Designing a minibinder against an elapid Kazal-like protein

This site posed a problem of mixed chemistry. The target, a Kazal-like domain-containing protein from Elapidae, presented aromatic rings, charged side chains and stretches of loop backbone. A binder had to cover the greasy parts while leaving the polar groups either paired or in water. All structures here were predicted, and every statement about binding was inferred from them without any measurement.

Target sequence: PFLIEASCKNYIAISALWSPVCGTDEKTYSNKCFLCLRNHNRETDIKLIFEDEYCKNYPSKICTLEYRAHCGSDGKTYSNRCAFCNAYIKSGRKLRLRYFGQCVKFEDAED

Starting binder, 89 residues: SLTMKEQIAMQIYILLDEIAKAQGEEPEKSGSLKLSDEEIKEKLQELVDKINSGKASEEIKDKFKELVFMYAFYKNDPEILKILEQVPQ

Computed backbone of the complex, before any changes:
């Protein structure tokens, strides 16, 4: 009874895994399949965020004080886009945006 | 390195944390990722209750629906999807 649109068929293998992706609508999706389904169901064209494009106007010496958490692939919570993108550039463009929000830590989680 | 069941548990704790923070409340300390199916269903019901009390944003509701789909898929049990009938939309 799971209904996956035919155009999202290539993502069926990852639909059961939490492998978050960030959309250009500034929202986090549990995986690429759910982004695809959202686009189909709501007739939108939300794209994946790519850090090079997202951070193209950085680094910046002046950041807004707006709090909008970004969880990086390094496990650190960045307070906003500016903080994340400055760190992305300083990392040699290796830092990834894992999801929007505070990074959550668990006592019994393993790497 | 997390099992799929542990990923379900992690997503539950993330959603509960987001709801608590949106309400100006202290989030509960995150528990073990090693939840039984009964514990997972209890936590999904807690999320339903918070959604129905108006404590969840539209984004949280969307993530909840994705979570229920992933858990139902993991269990290969479409009866789990009936949880979605308990939330508006």
């Amino acid at each position: 009874p799971f209904l996956i649109e035919a155009s999202c068929k290539n993502y069926i293998a990852i639909s059961a895994l939490w492998s978050p992706v960030c959309g250009t609508d500034e929202k986090t999706y549990s995986n690429k399949c759910f982004l695809c389904l959202r686009n189909h169901n709501r007739e939108t064209d939300i794209k994946l965020i790519f850090e090079d494009e997202y951070c193209k106007n950085y680094p910046s010496k002046i950041c807004t004080l707006e709090y909008r958490a970004h969880c990086g692939s390094d496990g650190k919570t960045y307070s906003n886009r500016c903080a994340f993108c400055n760190a992305y550039i300083k990392s040699g463009r290796k830092l990834r945006l894992r999801y929007f929000g505070q990074c959550v830590k668990f006592e019994d989680a393993e790497d | 390195s997390l099992t799929m069941k542990e990923q379900i548990a992690m997503q539950i704790y993330i959603l509960l944390d987001e709801i608590a923070k949106a309400q100006g409340e202290e989030p509960e300390k995150s528990g073990s990722l090693k939840l039984s199916d009964e514990e997972i269903k209890e936590k999904l019901q807690e999320l339903v209750d918070k959604i129905n009390s108006g404590k969840a944003s539209e984004e949280i509701k969307d993530k909840f629906k994705e979570l229920v789909f992933m858990y139902a898929f993991y269990k290969n049990d479409p009866e789990i999807l009936k949880i979605l009938e308990q939330v508006p939309q």

In the starting model, binder helix 1 lay against target W18, V104 and F106, and the following loop reached target D108. Binder helix 3 met target A16, S30, F34, R38 and R42. Each substitution was made in the best design so far and compared with it.

In round 1, following E66K, the target was predicted to be bound worse than by the starting design. Binder E66, in helix 3, had hydrogen-bonded to target S30, including its backbone, rested against F34 and formed a salt bridge with R38. The lysine variant could not be placed reliably, perhaps because it brought a positive charge toward that arginine.

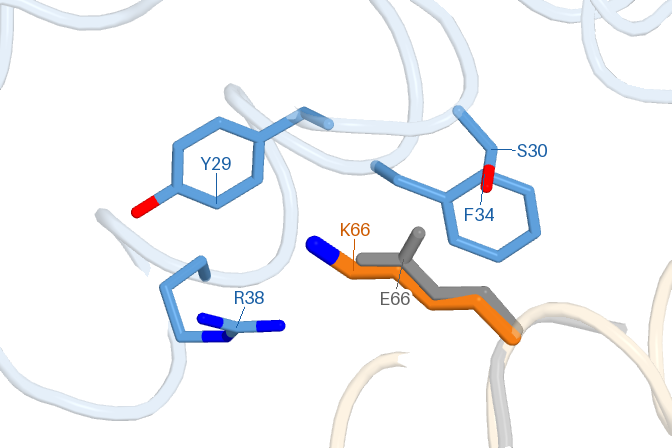
E66K is laid onto the earlier design's pose, with the old side chain gray, the new one orange and target Y29, S30, F34 and R38 blue. Here and below, any dashes link polar atoms that lie close in one sampled model; the text follows the consensus of the predictions, so the two can differ.

In round 2, E66N made for a worse predicted binder against the target. Its binding geometry was also uncertain. Asparagine is neutral and shorter than glutamate, so charge repulsion alone seemed unable to explain the sensitivity of this position.

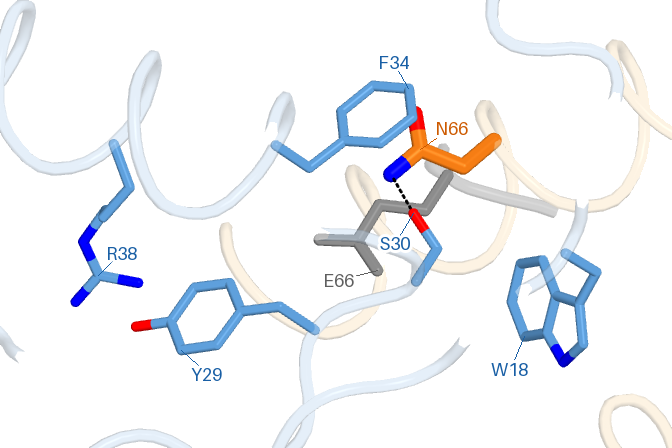
E66N is shown with target W18, Y29, S30, F34 and R38.

The M10Q variant of round 3 lost predicted affinity. Binder M10, in helix 1, had nestled against target W18 and F106, and the variant gave no dependable model of the complex. Glutamine has a similar length, but its polar amide probably suited those rings less well than methionine's greasy thioether.

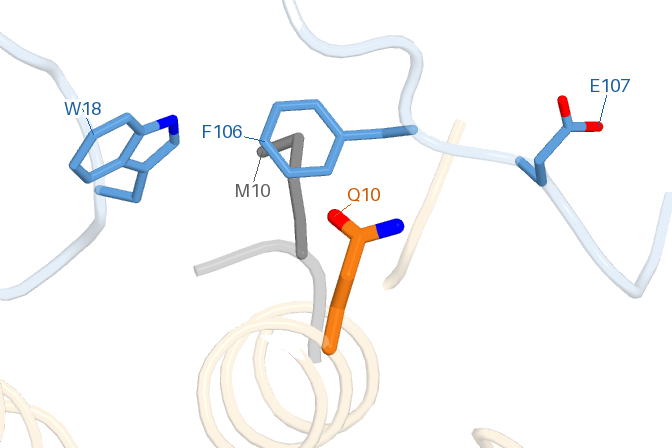
M10Q is shown with target W18, F106 and E107.

Round 4 tried M70F, and the prediction was a loss of affinity. Binder M70, in helix 3, had touched target A16, S30 and F34. A rigid ring may have fitted poorly where a flexible chain had lain, though the variant's placement was too uncertain to tell.

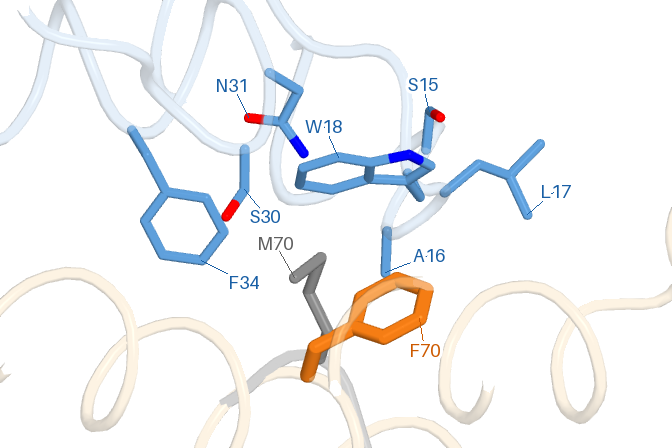
M70F is shown with nearby target residues, including A16, S30 and F34.

In round 5, the F73Y mutant looked like a wash in the prediction. Either ring at this helix 3 position leaned on target A16, and the added hydroxyl found no steady partner. Ties were not carried forward, so the starting design remained the best design so far.

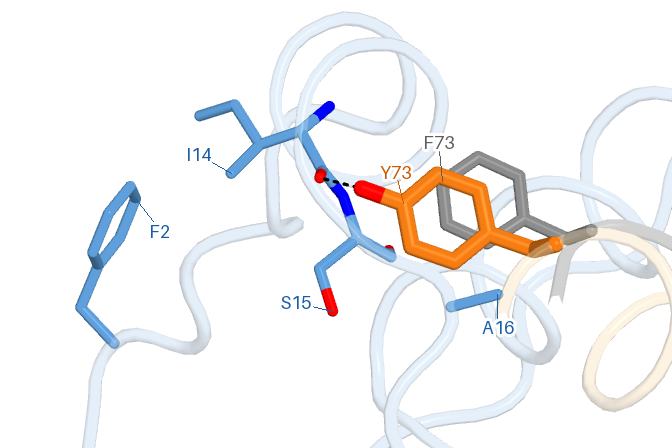
F73Y is shown with target F2, I14, S15 and A16.

Following Y13F in round 6, the target was expected to be bound about as well as before. Binder Y13, in helix 1, had touched target F106, whereas phenylalanine made no lasting contact. Binder M70 gained contact with target W18, while binder Q7 and S30 stopped packing against target W18 and F106, respectively. The tyrosine's contact appeared dispensable.

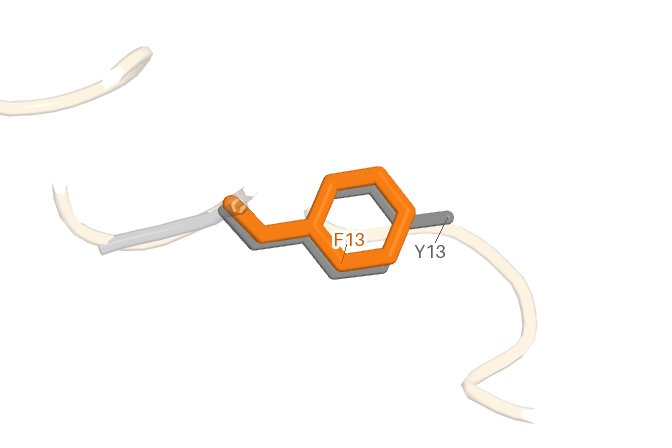
Y13F is shown with the old binder laid onto the new pose and no target residue close enough to draw.

In round 7, E66D made for a worse binder in the computation. No trustworthy arrangement emerged to replace glutamate's contacts with target S30, F34 and R38. Aspartate keeps the charge but is one methylene shorter. Taken with lysine and asparagine, this suggested that the position needed glutamate's reach, probably together with its charge.

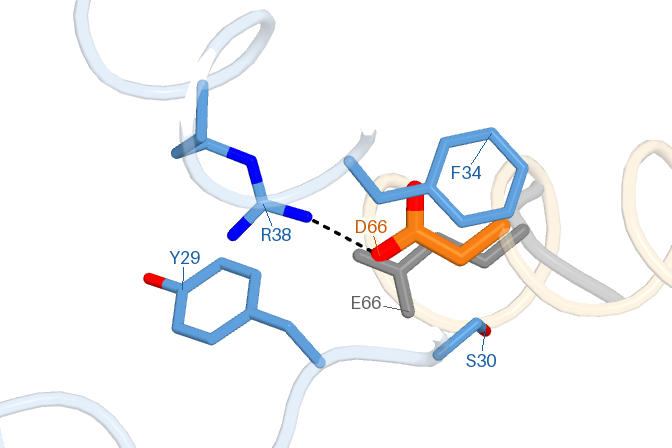
E66D is shown with target Y29, S30, F34 and R38.

The K34Q variant of round 8 roughly kept its predicted affinity. At this binder loop position, lysine and glutamine both only grazed target D108. The opposite charges had formed no steady salt bridge, so there was probably little to lose.

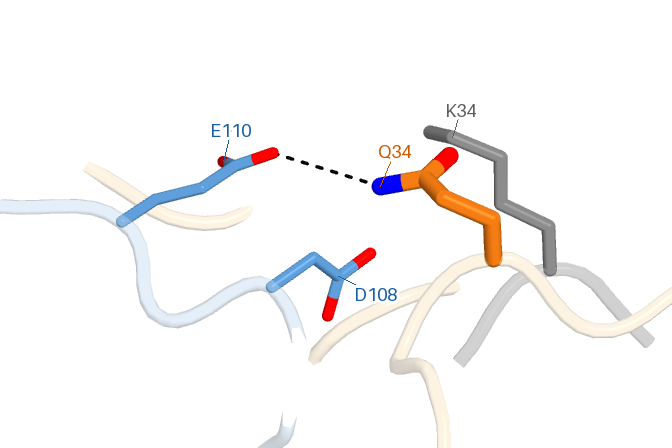
K34Q is shown with target D108 and E110.

Round 9 tried G31N, and predicted affinity stayed about level. The binder's loop glycine had lacked a steady partner. Asparagine hydrogen-bonded to the backbone of target K105, touched F106 and paired backbone to backbone with E107. Binder S30 exchanged its contact with target F106 for a hydrogen bond to E107. The new bonds may only have repaid the cost of displacing water.

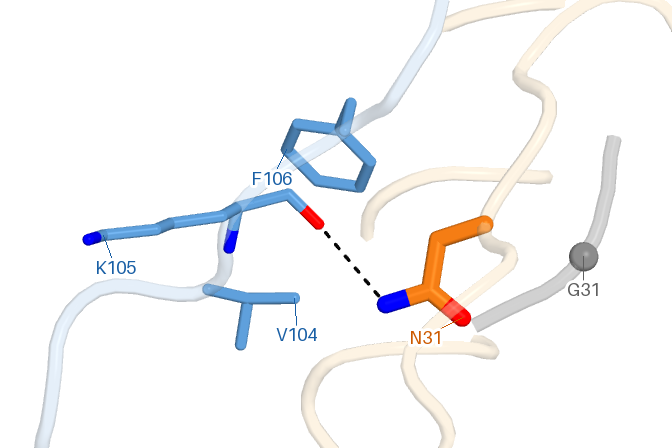
G31N is shown with target V104, K105 and F106.

In round 10, the I14L mutant looked, as modelled, like neither a gain nor a loss. Binder I14, in helix 1, had packed against target W18 and V104, while leucine met target Y99, V104 and F106. Binder S30 and F73 lost their respective contacts with target F106 and A16. One hydrophobic fit had apparently replaced a comparable one.

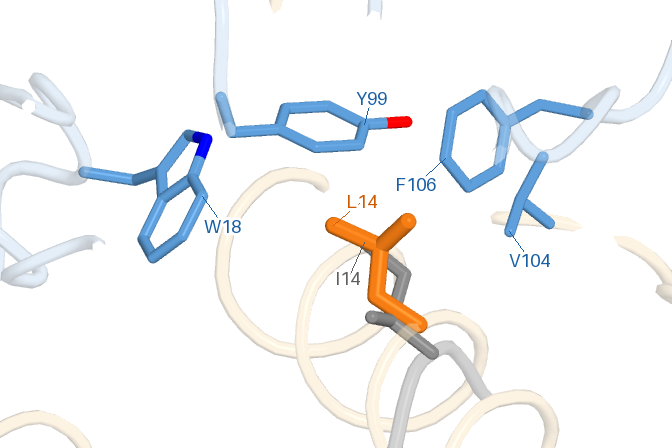
I14L is shown with target W18, Y99, V104 and F106.

Following S30F in the binder's loop, round 11 predicted binding about equal to that of the best design so far. Serine had touched target F106, and phenylalanine reached V104 as well, while binder E59 lost contact with target K27. The extra hydrophobic surface brought no evident net benefit.

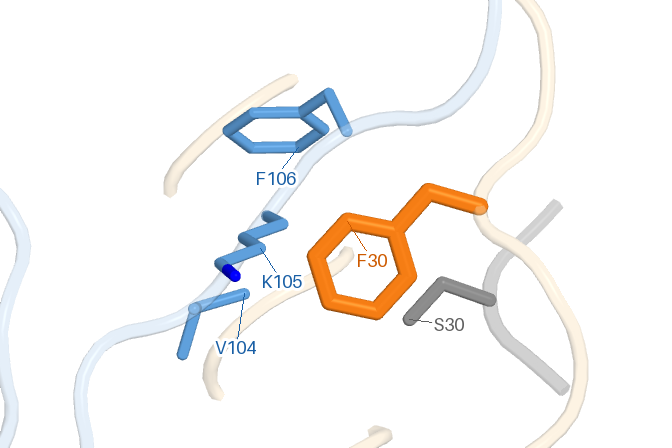
Binder S30F is shown with target V104, K105 and F106.

In round 12, Y13M made for an essentially unchanged predicted binder. Methionine lay against target F106 as tyrosine had, suggesting that the ring was no more necessary than the hydroxyl. The starting design still stood.

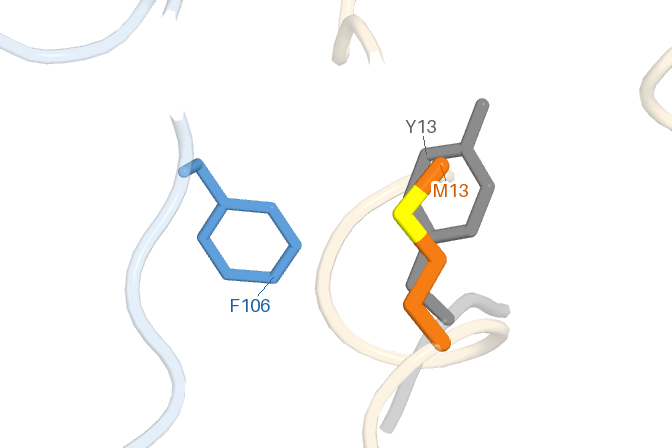
Y13M is shown with target F106.

The E18Y variant of round 13 gained a great deal of predicted affinity and became the best design so far. Binder E18, in helix 1, had made no steady contact, and tyrosine merely brushed target F100. Elsewhere, binder D17 gained a hydrogen bond to target Q102, binder G31 paired backbones with target E107, and binder M70 reached target L17. Exchanging a charge for a ring may have helped the helix settle, but the tyrosine's own contact did not explain so large a gain.

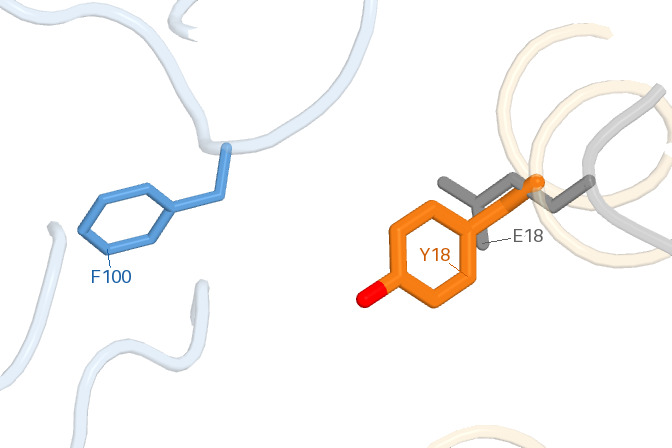
E18Y is shown with target F100.

Round 14 tried M10Q again, now alongside Y18, and the prediction was a loss of affinity. Glutamine kept methionine's contact with target F106 but replaced the packing against W18 with a hydrogen bond. Binder Q11 gained a hydrogen bond to target S30, while binder D17 lost its bond to target Q102. As in round 3, nonpolar cover seemed to suit these rings better, and methionine stayed.

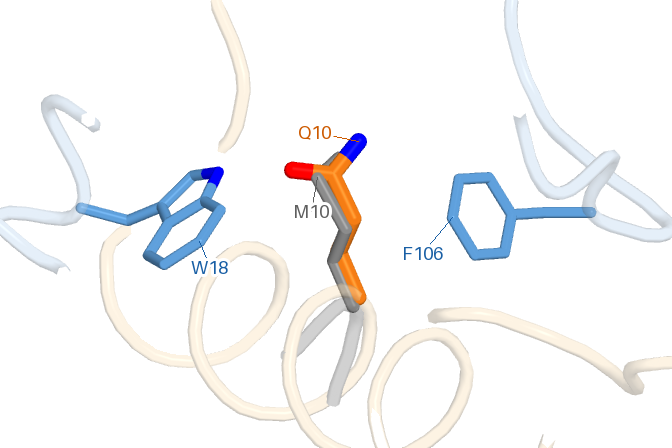
M10Q is shown with target W18 and F106.

In round 15, the K63R mutant looked like a large predicted improvement, and it joined E18Y in the best design so far. Binder K63, in helix 3, had hydrogen-bonded to the backbone of target T28. Arginine packed against T28 instead, while binder E59 bonded to that backbone and binder Y18 gained a hydrogen bond to target R68. The broad guanidinium group may have favored a better seating of both helices.

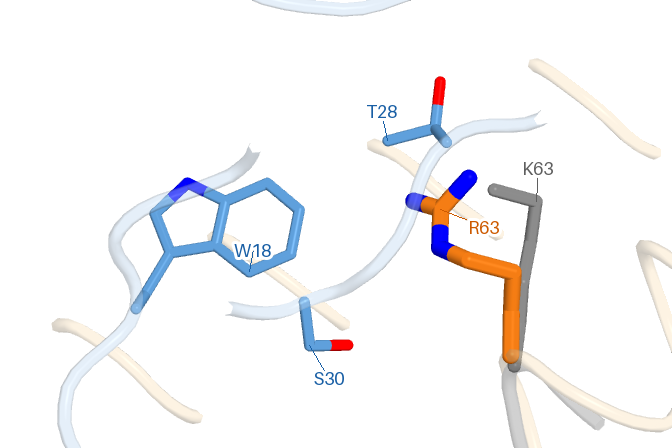
K63R is shown with target W18, T28 and S30.

Following R63Q in round 16, the target was predicted to be bound far worse than by the best design so far. Glutamine scarcely reached target T28. Binder S30 regained contact with target F106, but binder I14 lost it, binder S32 lost its backbone hydrogen bond to target E107, and binder F69 parted from target I14. Since lysine had also fared much worse, arginine's length and shape probably mattered beyond its charge.

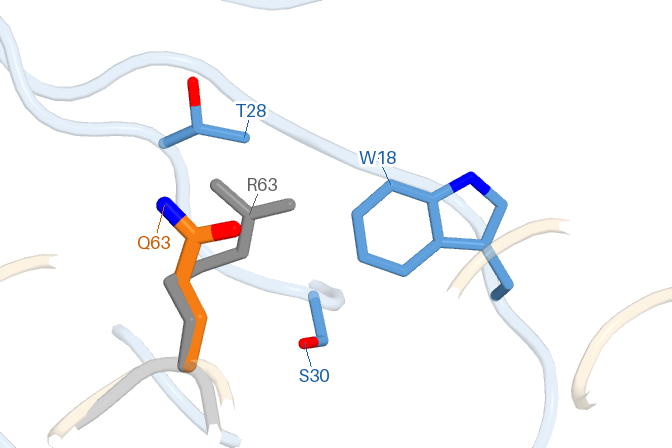
R63Q is shown with target W18, T28 and S30.

The best design overall carried E18Y and K63R. It was predicted to bind far better than the start, and its interface was modelled with confidence.

Final binder sequence: SLTMKEQIAMQIYILLDYIAKAQGEEPEKSGSLKLSDEEIKEKLQELVDKINSGKASEEIKDRFKELVFMYAFYKNDPEILKILEQVPQ

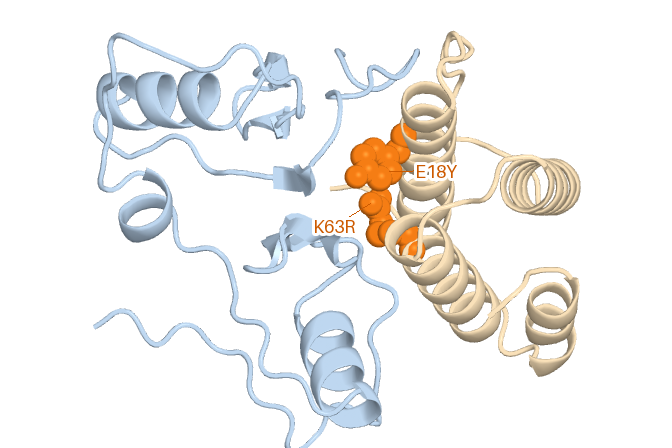
The final complex is shown with the target pale blue, the binder pale orange and the E18Y and K63R side chains as orange spheres.

On binder helix 1, the predictions favored hydrophobic cover for the patch formed by target W18, Y99, V104 and F106, with methionine at position 10 and isoleucine or leucine at 14. They strongly favored tyrosine over glutamate at binder position 18, where it finally lay against target G101 and hydrogen-bonded to R68. The binder's loop held target E107 and D108 largely through its backbone, and the substitutions tried at binder positions 13, 30, 31, 34 and 73 made little difference.

On binder helix 3, the predictions favored arginine at 63 against target T28, glutamate at 66 spanning target S30 and R38, and flexible methionine at 70 against target A16 and F34. Binder D62 paired with target R38 and R42, although it was never varied. The choices they disfavored were a polar amide at 10, lysine or glutamine at 63, a shorter or positive side chain at 66, and a bulky phenyl ring at 70.